# Reading a minibinder interface on a MATH domain

The target is a MATH domain-containing protein from the Pooideae grasses, and the binder is a 94-residue minibinder. All structures and binding effects described here are computed, not measured.

Target sequence: PFAFDSSPALVEFAMGNINSCWATHSQPPVSVTSSVCTTEATTAVHKFVVKNYSLLDGMGADKYVTSSKFRVGGYDWWIDLCPDGNSRAPGYVAAFLHLLGEAPPAGVTAKFTLSLLKQDGKVHRDSSPLIITRTFETKGSGWGNLMIIKKSKLRGDCFTIRCDLTVIETPIVQEMLPN

Starting binder: MSEEKKKIYFKVVGEPVEVDNLKSNVRQAIDLLKSFKDENAEAYLDIRVKKENLKESLKAIKKIEKENPDIKIKAKAEKDGDDYIIHIDISKKK

In silico complex, binder last:
């Protein structure tokens, strides 16, 4: 029942307040609303130390060993390592990050890097780290790198797979009340 | 060597996934592959599906390939118990 006819504060012509022409409407009143979108992220590092690699070399392509479970961003993860490589990349060591539990319907978005460290803690110069940002949509799914390092470039019998993992949480949108 | 390719891998070997999840992961792999400047980069997926979803899954992969004319997809299914593992190899066309 309120026809807005003009506005600007206009509707408040106090009854005795006829102005005349200034019914000319320079600009009508505007209602402004807003909302805020906030996105959080949780970052952690997991190191998977592999000792006595020579005992794992030769276990066969596509066979893997698994790190302990670790929790980041409210989800459980583990690393799978293929010491004798994946059949699609023979001669390489492969590694993958897996989501263990259920994912929400939209999945779990994570940014991660799998790095190969020498015994001195430095990244192996012949390794090929890969930065991956992907959505893990199903329980047990994983993403990884088939070619972390050529086996022939490994020195010694011990190395570490370092996972730098950032879980990007579901955005939270909040309505801001006008003031 | 200058011949090394970036190879990424998606693996779901535990519980079988639904066709929509398979489609999403294939598209994600294509997007990742396209983000690399290396024209020789390759992406591989091993995705478990139930027997009743195998035909629909393979049809979906062919449709996604048609939607991406710069991409080549090879898919092979391997029976694993009561399920199938679909081995998917994705690369850029020359």
């Amino acid at each position: 029942p309120f026809a807005f006819d003009s506005s600007p504060a206009l509707v408040e012509f106090a009854m005795g307040n006829i102005n005349s022409c200034w019914a000319t409407h320079s600009q009508p009143p505007v209602s402004v609303t807003s909302s805020v979108c906030t996105t959080e992220a949780t970052t952690a590092v997991h190191k998977f130390v592999v000792k006595n690699y020579s005992l794992l070399d030769g276990m066969g392509a596509d066979k893997y060993v698994t790190s302990s479970k670790f929790r980041v961003g409210g989800y459980d993860w583990w690393i799978d390592l293929c010491p004798d490589g994946n059949s699609r990349a023979p001669g390489y060591v492969a590694a993958f990050l897996h989501l263990l539990g259920e994912a929400p319907p939209a999945g779990v978005t994570a940014k991660f890097t799998l790095s190969l460290l020498k015994q001195d803690g430095k990244v192996h110069r012949d390794s090929s780290p890969l930065i991956i940002t992907r959505t893990f949509e199903t329980k047990g799914s994983g993403w990884g790198n088939l070619m972390i390092i050529k086996k022939s470039k490994l020195r010694g019998d011990c190395f570490t797979i370092r996972c730098d993992l950032t879980v990007i949480e579901t955005p939270i949108v909040q309505e801001m009340l006008p003031n | 060597m200058s011949e090394e390719k970036k190879k990424i891998y998606f693996k779901v070997v535990g519980e079988p996934v639904e066709v929509d999840n398979l489609k999403s992961n294939v598209r994600q792999a294509i997007d990742l592959l396209k983000s690399f400047k290396d024209e020789n980069a390759e992406a591989y997926l091993d995705i478990r599906v139930k027997k009743e979803n195998l035909k629909e899954s393979l049809k979906a992969i062919k449709k996604i390939e048609k939607e991406n004319p710069d991409i080549k997809i090879k898919a092979k299914a391997e029976k694993d118990g009561d399920d199938y593992i679909i081995h998917i190899d994705i690369s850029k066309k020359k």

The site centers on target strands carrying R134 and W143, bordered by loops bearing R88, L130 and E137. The binder's first strand pairs with the target backbone at G142, G144 and L146, and its first helix lies alongside. Each variant is built on, and compared with, the working design, meaning the best so far.

## The paired strand and its neighboring helix

What happens when E4D, I8D and F10Q are combined?

Prediction: The combination is computed to be strongly unfavorable. E4 originally forms a salt bridge with target K150, I8 rests on target L130, and F10 on target S141 and W143. The variant has no reliable pose, so its contacts are unknown, though making hydrophobic strand positions polar is a plausible cause.

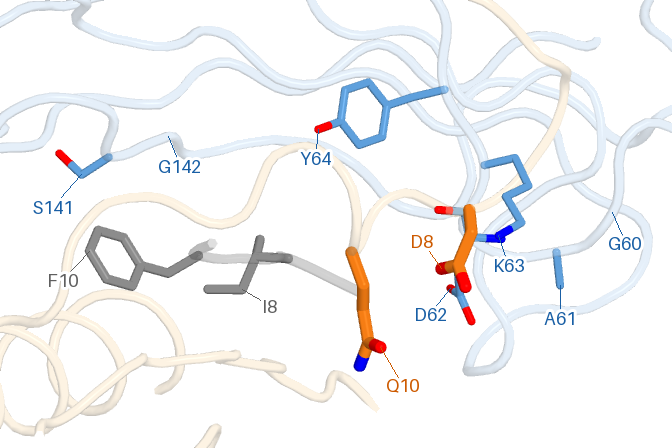
I8D and F10Q laid onto the earlier pose near target Y64, S141 and G142, with old side chains gray, new ones orange and target residues blue. Dashes in these pictures mark polar contacts in a single prediction; the discussion ignores those that don't recur across predictions.

How do Y9L, Q28L and D31M fare?

Prediction: Together they are computed to be highly unfavorable. Position 9 leaves target F96 and L146 for R134 and W143, losing its backbone pairing with G144. L28 cannot reproduce glutamine's hydrogen bond to target T135, and M31 finds no lasting partner. The starting binder stays.

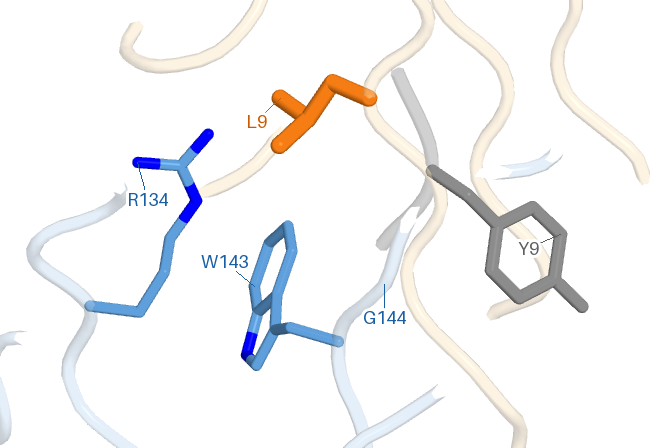
Y9L near target R134, W143 and G144, with the old binder laid onto the new pose.

What about K7R with Q28S?

Prediction: This pair is computed to be unfavorable. R7 keeps lysine's contacts with target R88, L146 and M147. The short S28 hydrogen-bonds to target R134 but no longer reaches T135 or W143, making it the likelier culprit.

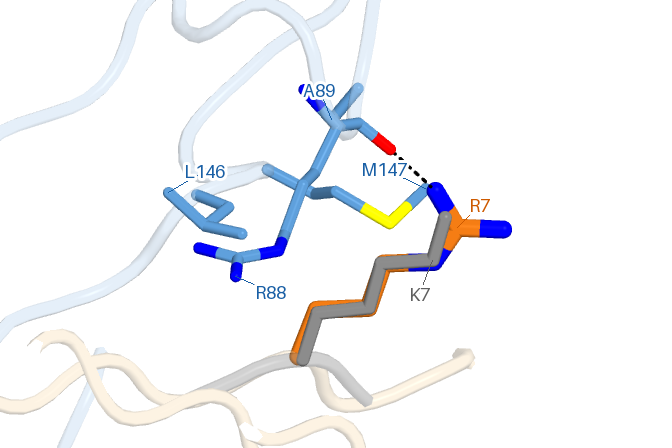
K7R beside target R88, L146 and M147.

What does L32Q do in the first helix?

Prediction: The mutation is computed to be favorable and enters the working design. Leucine lies against target R134, whereas glutamine hydrogen-bonds to the backbone of I131 and T133 and touches I132. An amide probably suits this stretch because it satisfies available backbone groups.

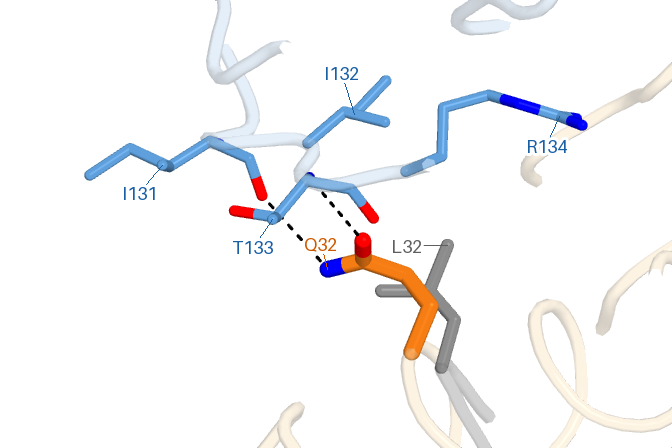
L32Q beside target I131, I132, T133 and R134.

How does S24A with L45I compare?

Prediction: A strongly unfavorable effect is computed. Alanine lacks the hydroxyl that bonds S24 to target E137, while position 45 only grazes target R88 either way. The missing bond may matter, but the contacts hardly explain so large a drop.

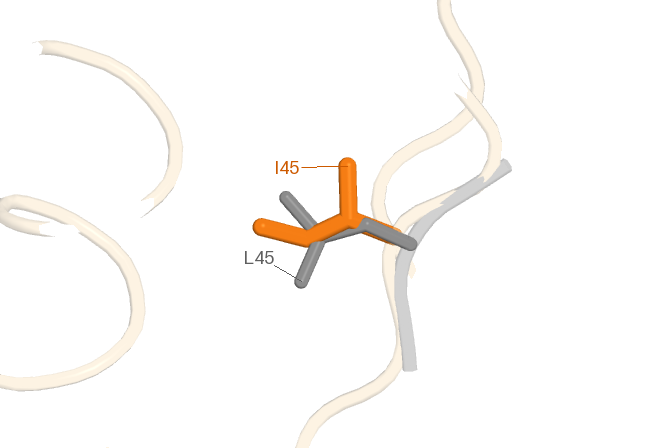
L45I, with no target residue near enough to draw.

## Around target R88 and W143

What follows from M1W, Y44W and D46E?

Prediction: The set is computed to be unfavorable. On the second strand, W44 stays against target R88 but trades L146 for N86. E46 keeps aspartate's charge yet loses its salt bridge to target R88, suggesting that reach matters. The terminal W1 makes no lasting contact.

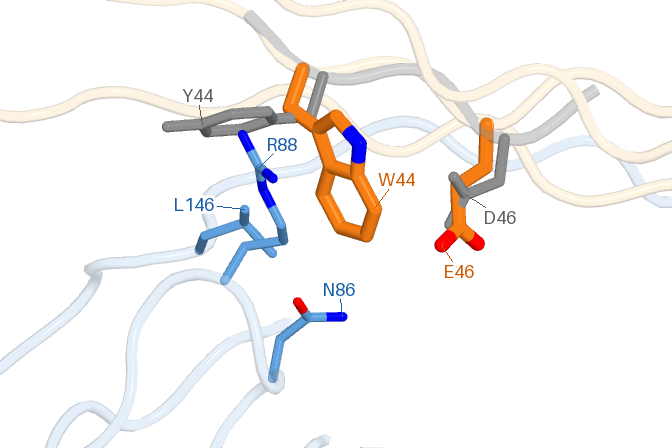
Y44W and D46E near target N86, R88 and L146.

How does the binder respond to Y9S, Q32L and Y44F?

Prediction: These mutations are computed to be unfavorable as a group. S9 still touches target L146 but loses F96 and the pairing with G144. L32 gives up glutamine's hydrogen bonds, while F44 preserves tyrosine's packing. Positions 9 and 32 are therefore the likelier causes.

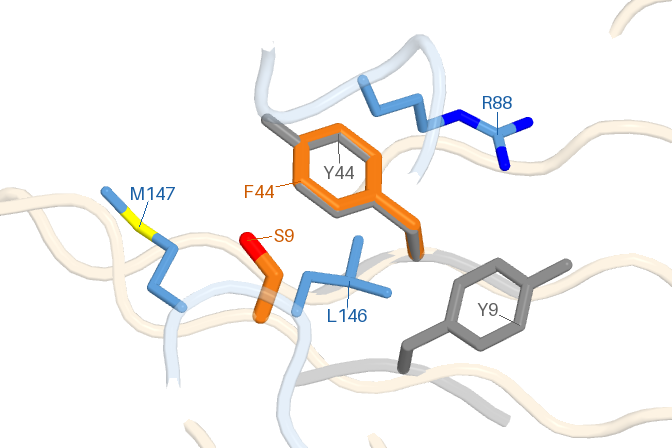
Y9S and Y44F near target R88, L146 and M147, with the old binder laid onto the new pose.

What is the effect of F10M alone?

Prediction: It is computed to be unfavorable. Phenylalanine covers target R134, S141, G142 and W143, but methionine retains only W143. A broad, rigid ring seems to fill this surface better than a flexible chain.

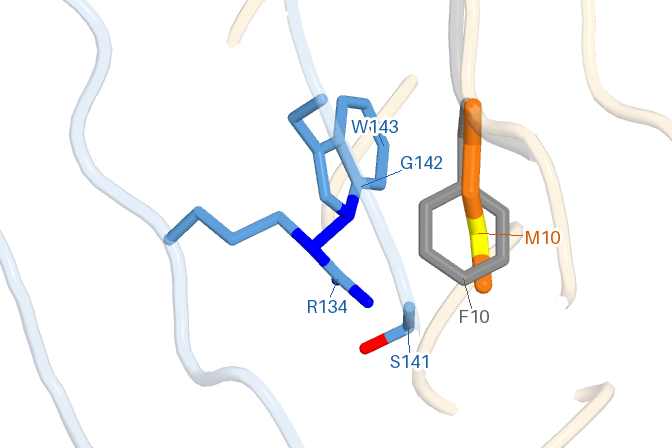
F10M beside target R134, S141, G142 and W143.

And Y44R alone?

Prediction: Here the computed effect is strongly unfavorable. R44 still contacts target R88 and L146 and bonds to the R88 backbone, but it brings positive charges together. The pose shifts, and binder I8 replaces K7 in pairing with target L146. Repulsion plausibly upsets the strand's alignment.

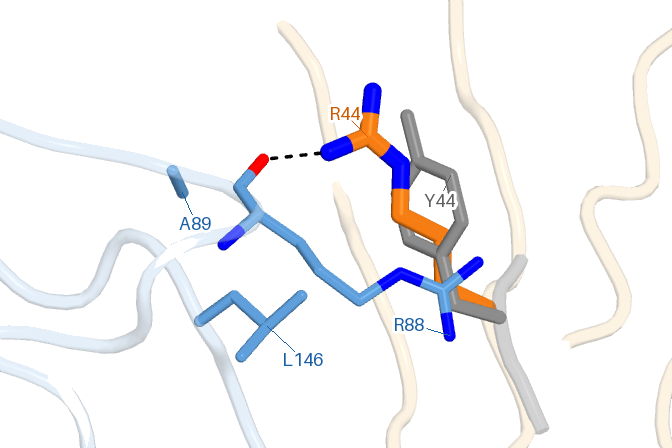
Y44R beside target R88, A89 and L146.

## Along the first strand toward target T138

What comes of Y9M, N21K and K92F?

Prediction: The trio is computed to be favorable and joins the working design. M9 keeps tyrosine's packing on target F96 and L146 and its pairing with G144, while binder K11 gains target F96 and H98. In the helix, N21 bonds to target E137 and touches T138; the longer K21 lies against E137 and reaches the P105 backbone. Binder position 92 stays clear of the target. No single mutation can take the credit.

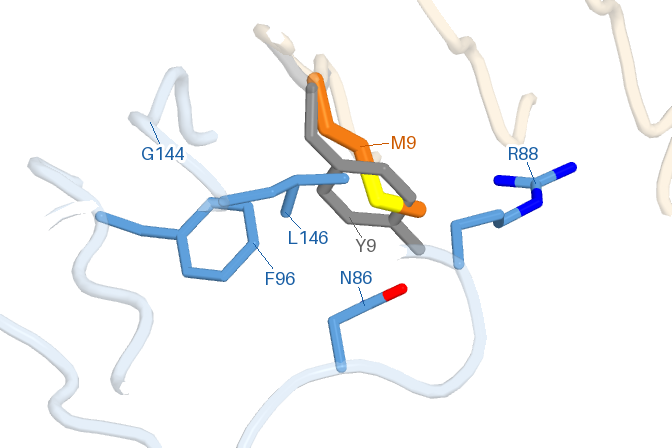
Y9M among target R88, F96, G144 and L146.

What does D20E bring?

Prediction: This helix mutation is computed to be neutral and is not kept. Neither acid holds a contact with the target, although neighboring K21 gains a hydrogen bond to the backbone of target E137.

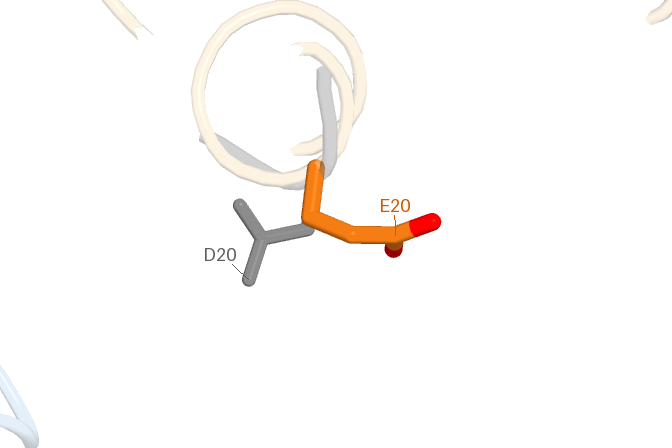
D20E, with no target residue near enough to draw.

How do K7I and Q28K perform together?

Prediction: They are computed to be highly unfavorable. I7 still touches target L146 and M147 but loses the hydrogen bonds to R88 and L146. K28 abandons target R134 and T135 for a salt bridge with E137. The pose shifts, with binder F10 now pairing with target G144, which suggests a slipped strand.

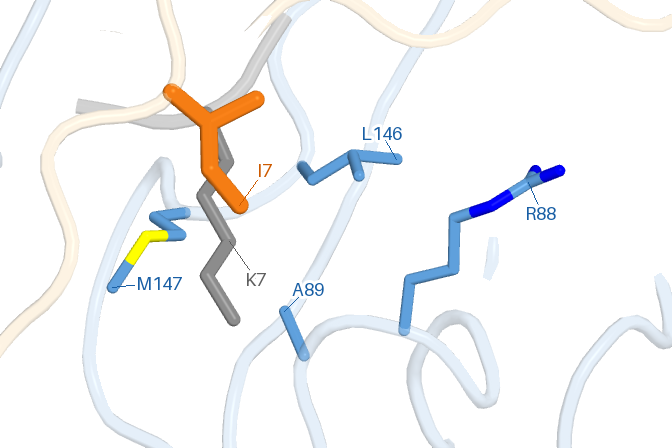
K7I beside target R88, L146 and M147.

What results from I8V with V12N?

Prediction: The pair is computed to be favorable and is carried forward. I8 only brushes the target in the working design, whereas V8 settles on target I132. Where V12 rests on target T138 and S141, N12 keeps S141 and hydrogen-bonds to T138. Binder E15 also gains a salt bridge with target K139.

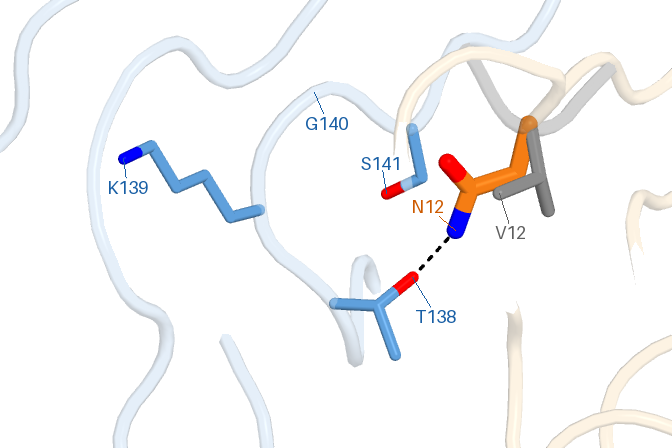
V12N beside target T138, K139 and S141.

What about K7W with V17N?

Prediction: A strongly unfavorable result is computed. W7 keeps the backbone pairing with target L146 and touches A89 and M147, but loses lysine's bond to the R88 backbone and its packing on L146. In the loop, N17 hydrogen-bonds to target T138, which valine only grazes, apparently without compensating.

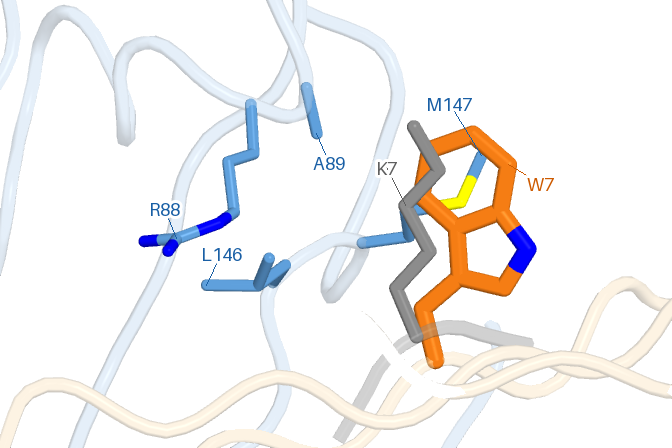
K7W beside target R88, A89, L146 and M147.

What happens with the reversion N12V?

Prediction: It is computed to be unfavorable, so N12 stays. Valine cannot supply the hydrogen bond to target T138, and the salt bridge between binder E15 and target K139 disappears. With V8 unchanged, this isolates a contribution from asparagine.

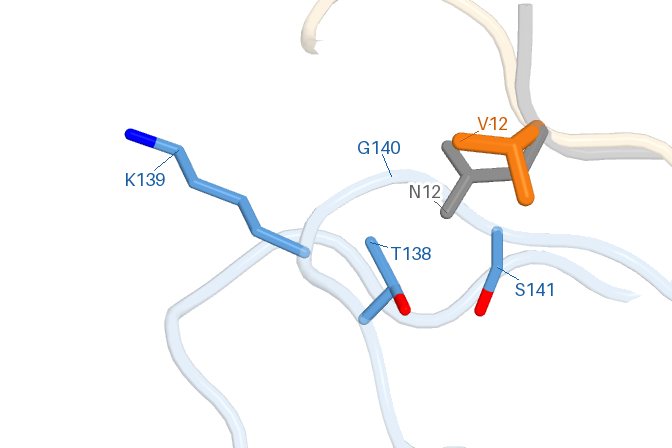
N12V beside target T138, K139 and S141.

## The interface as a whole

The best design carries I8V, Y9M, V12N, N21K, L32Q and K92F. It is computed to be far more favorable than the start, with a confidently predicted interface.

Final binder: MSEEKKKVMFKNVGEPVEVDKLKSNVRQAIDQLKSFKDENAEAYLDIRVKKENLKESLKAIKKIEKENPDIKIKAKAEKDGDDYIIHIDISFKK

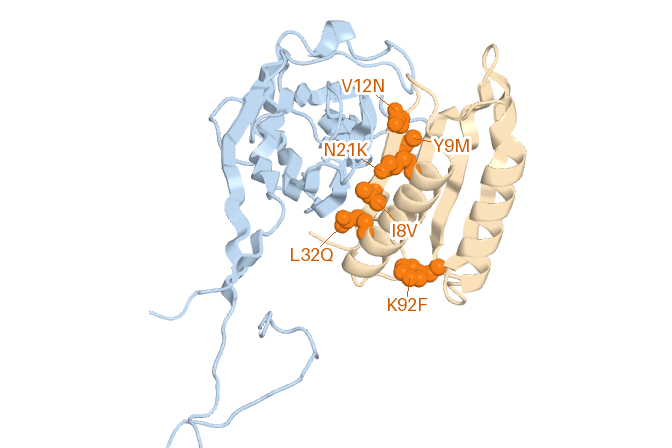
The final complex, with the target pale blue, the binder pale orange and side chains that differ from the start as orange spheres.

The predictions favor a binder strand paired with target G142, G144 and L146. Single mutations support an aromatic ring at binder position 10 against target W143, an amide at 12 for target T138, and an amide at 32 near target I131 and R134. They also favor tyrosine over a positive charge at 44, where target R88 forms salt bridges with binder D46 and D89.

Combined mutations suggest, less firmly, keeping K7 for the target R88 backbone, a hydrophobic residue at 8, methionine or tyrosine at 9 against target F96, S24 for target E137, and Q28 for target T135. The predictions argue against making the strand's hydrophobic positions polar, stripping the helix of its hydrogen-bonding groups, or accepting a new contact that shifts the strand pairing.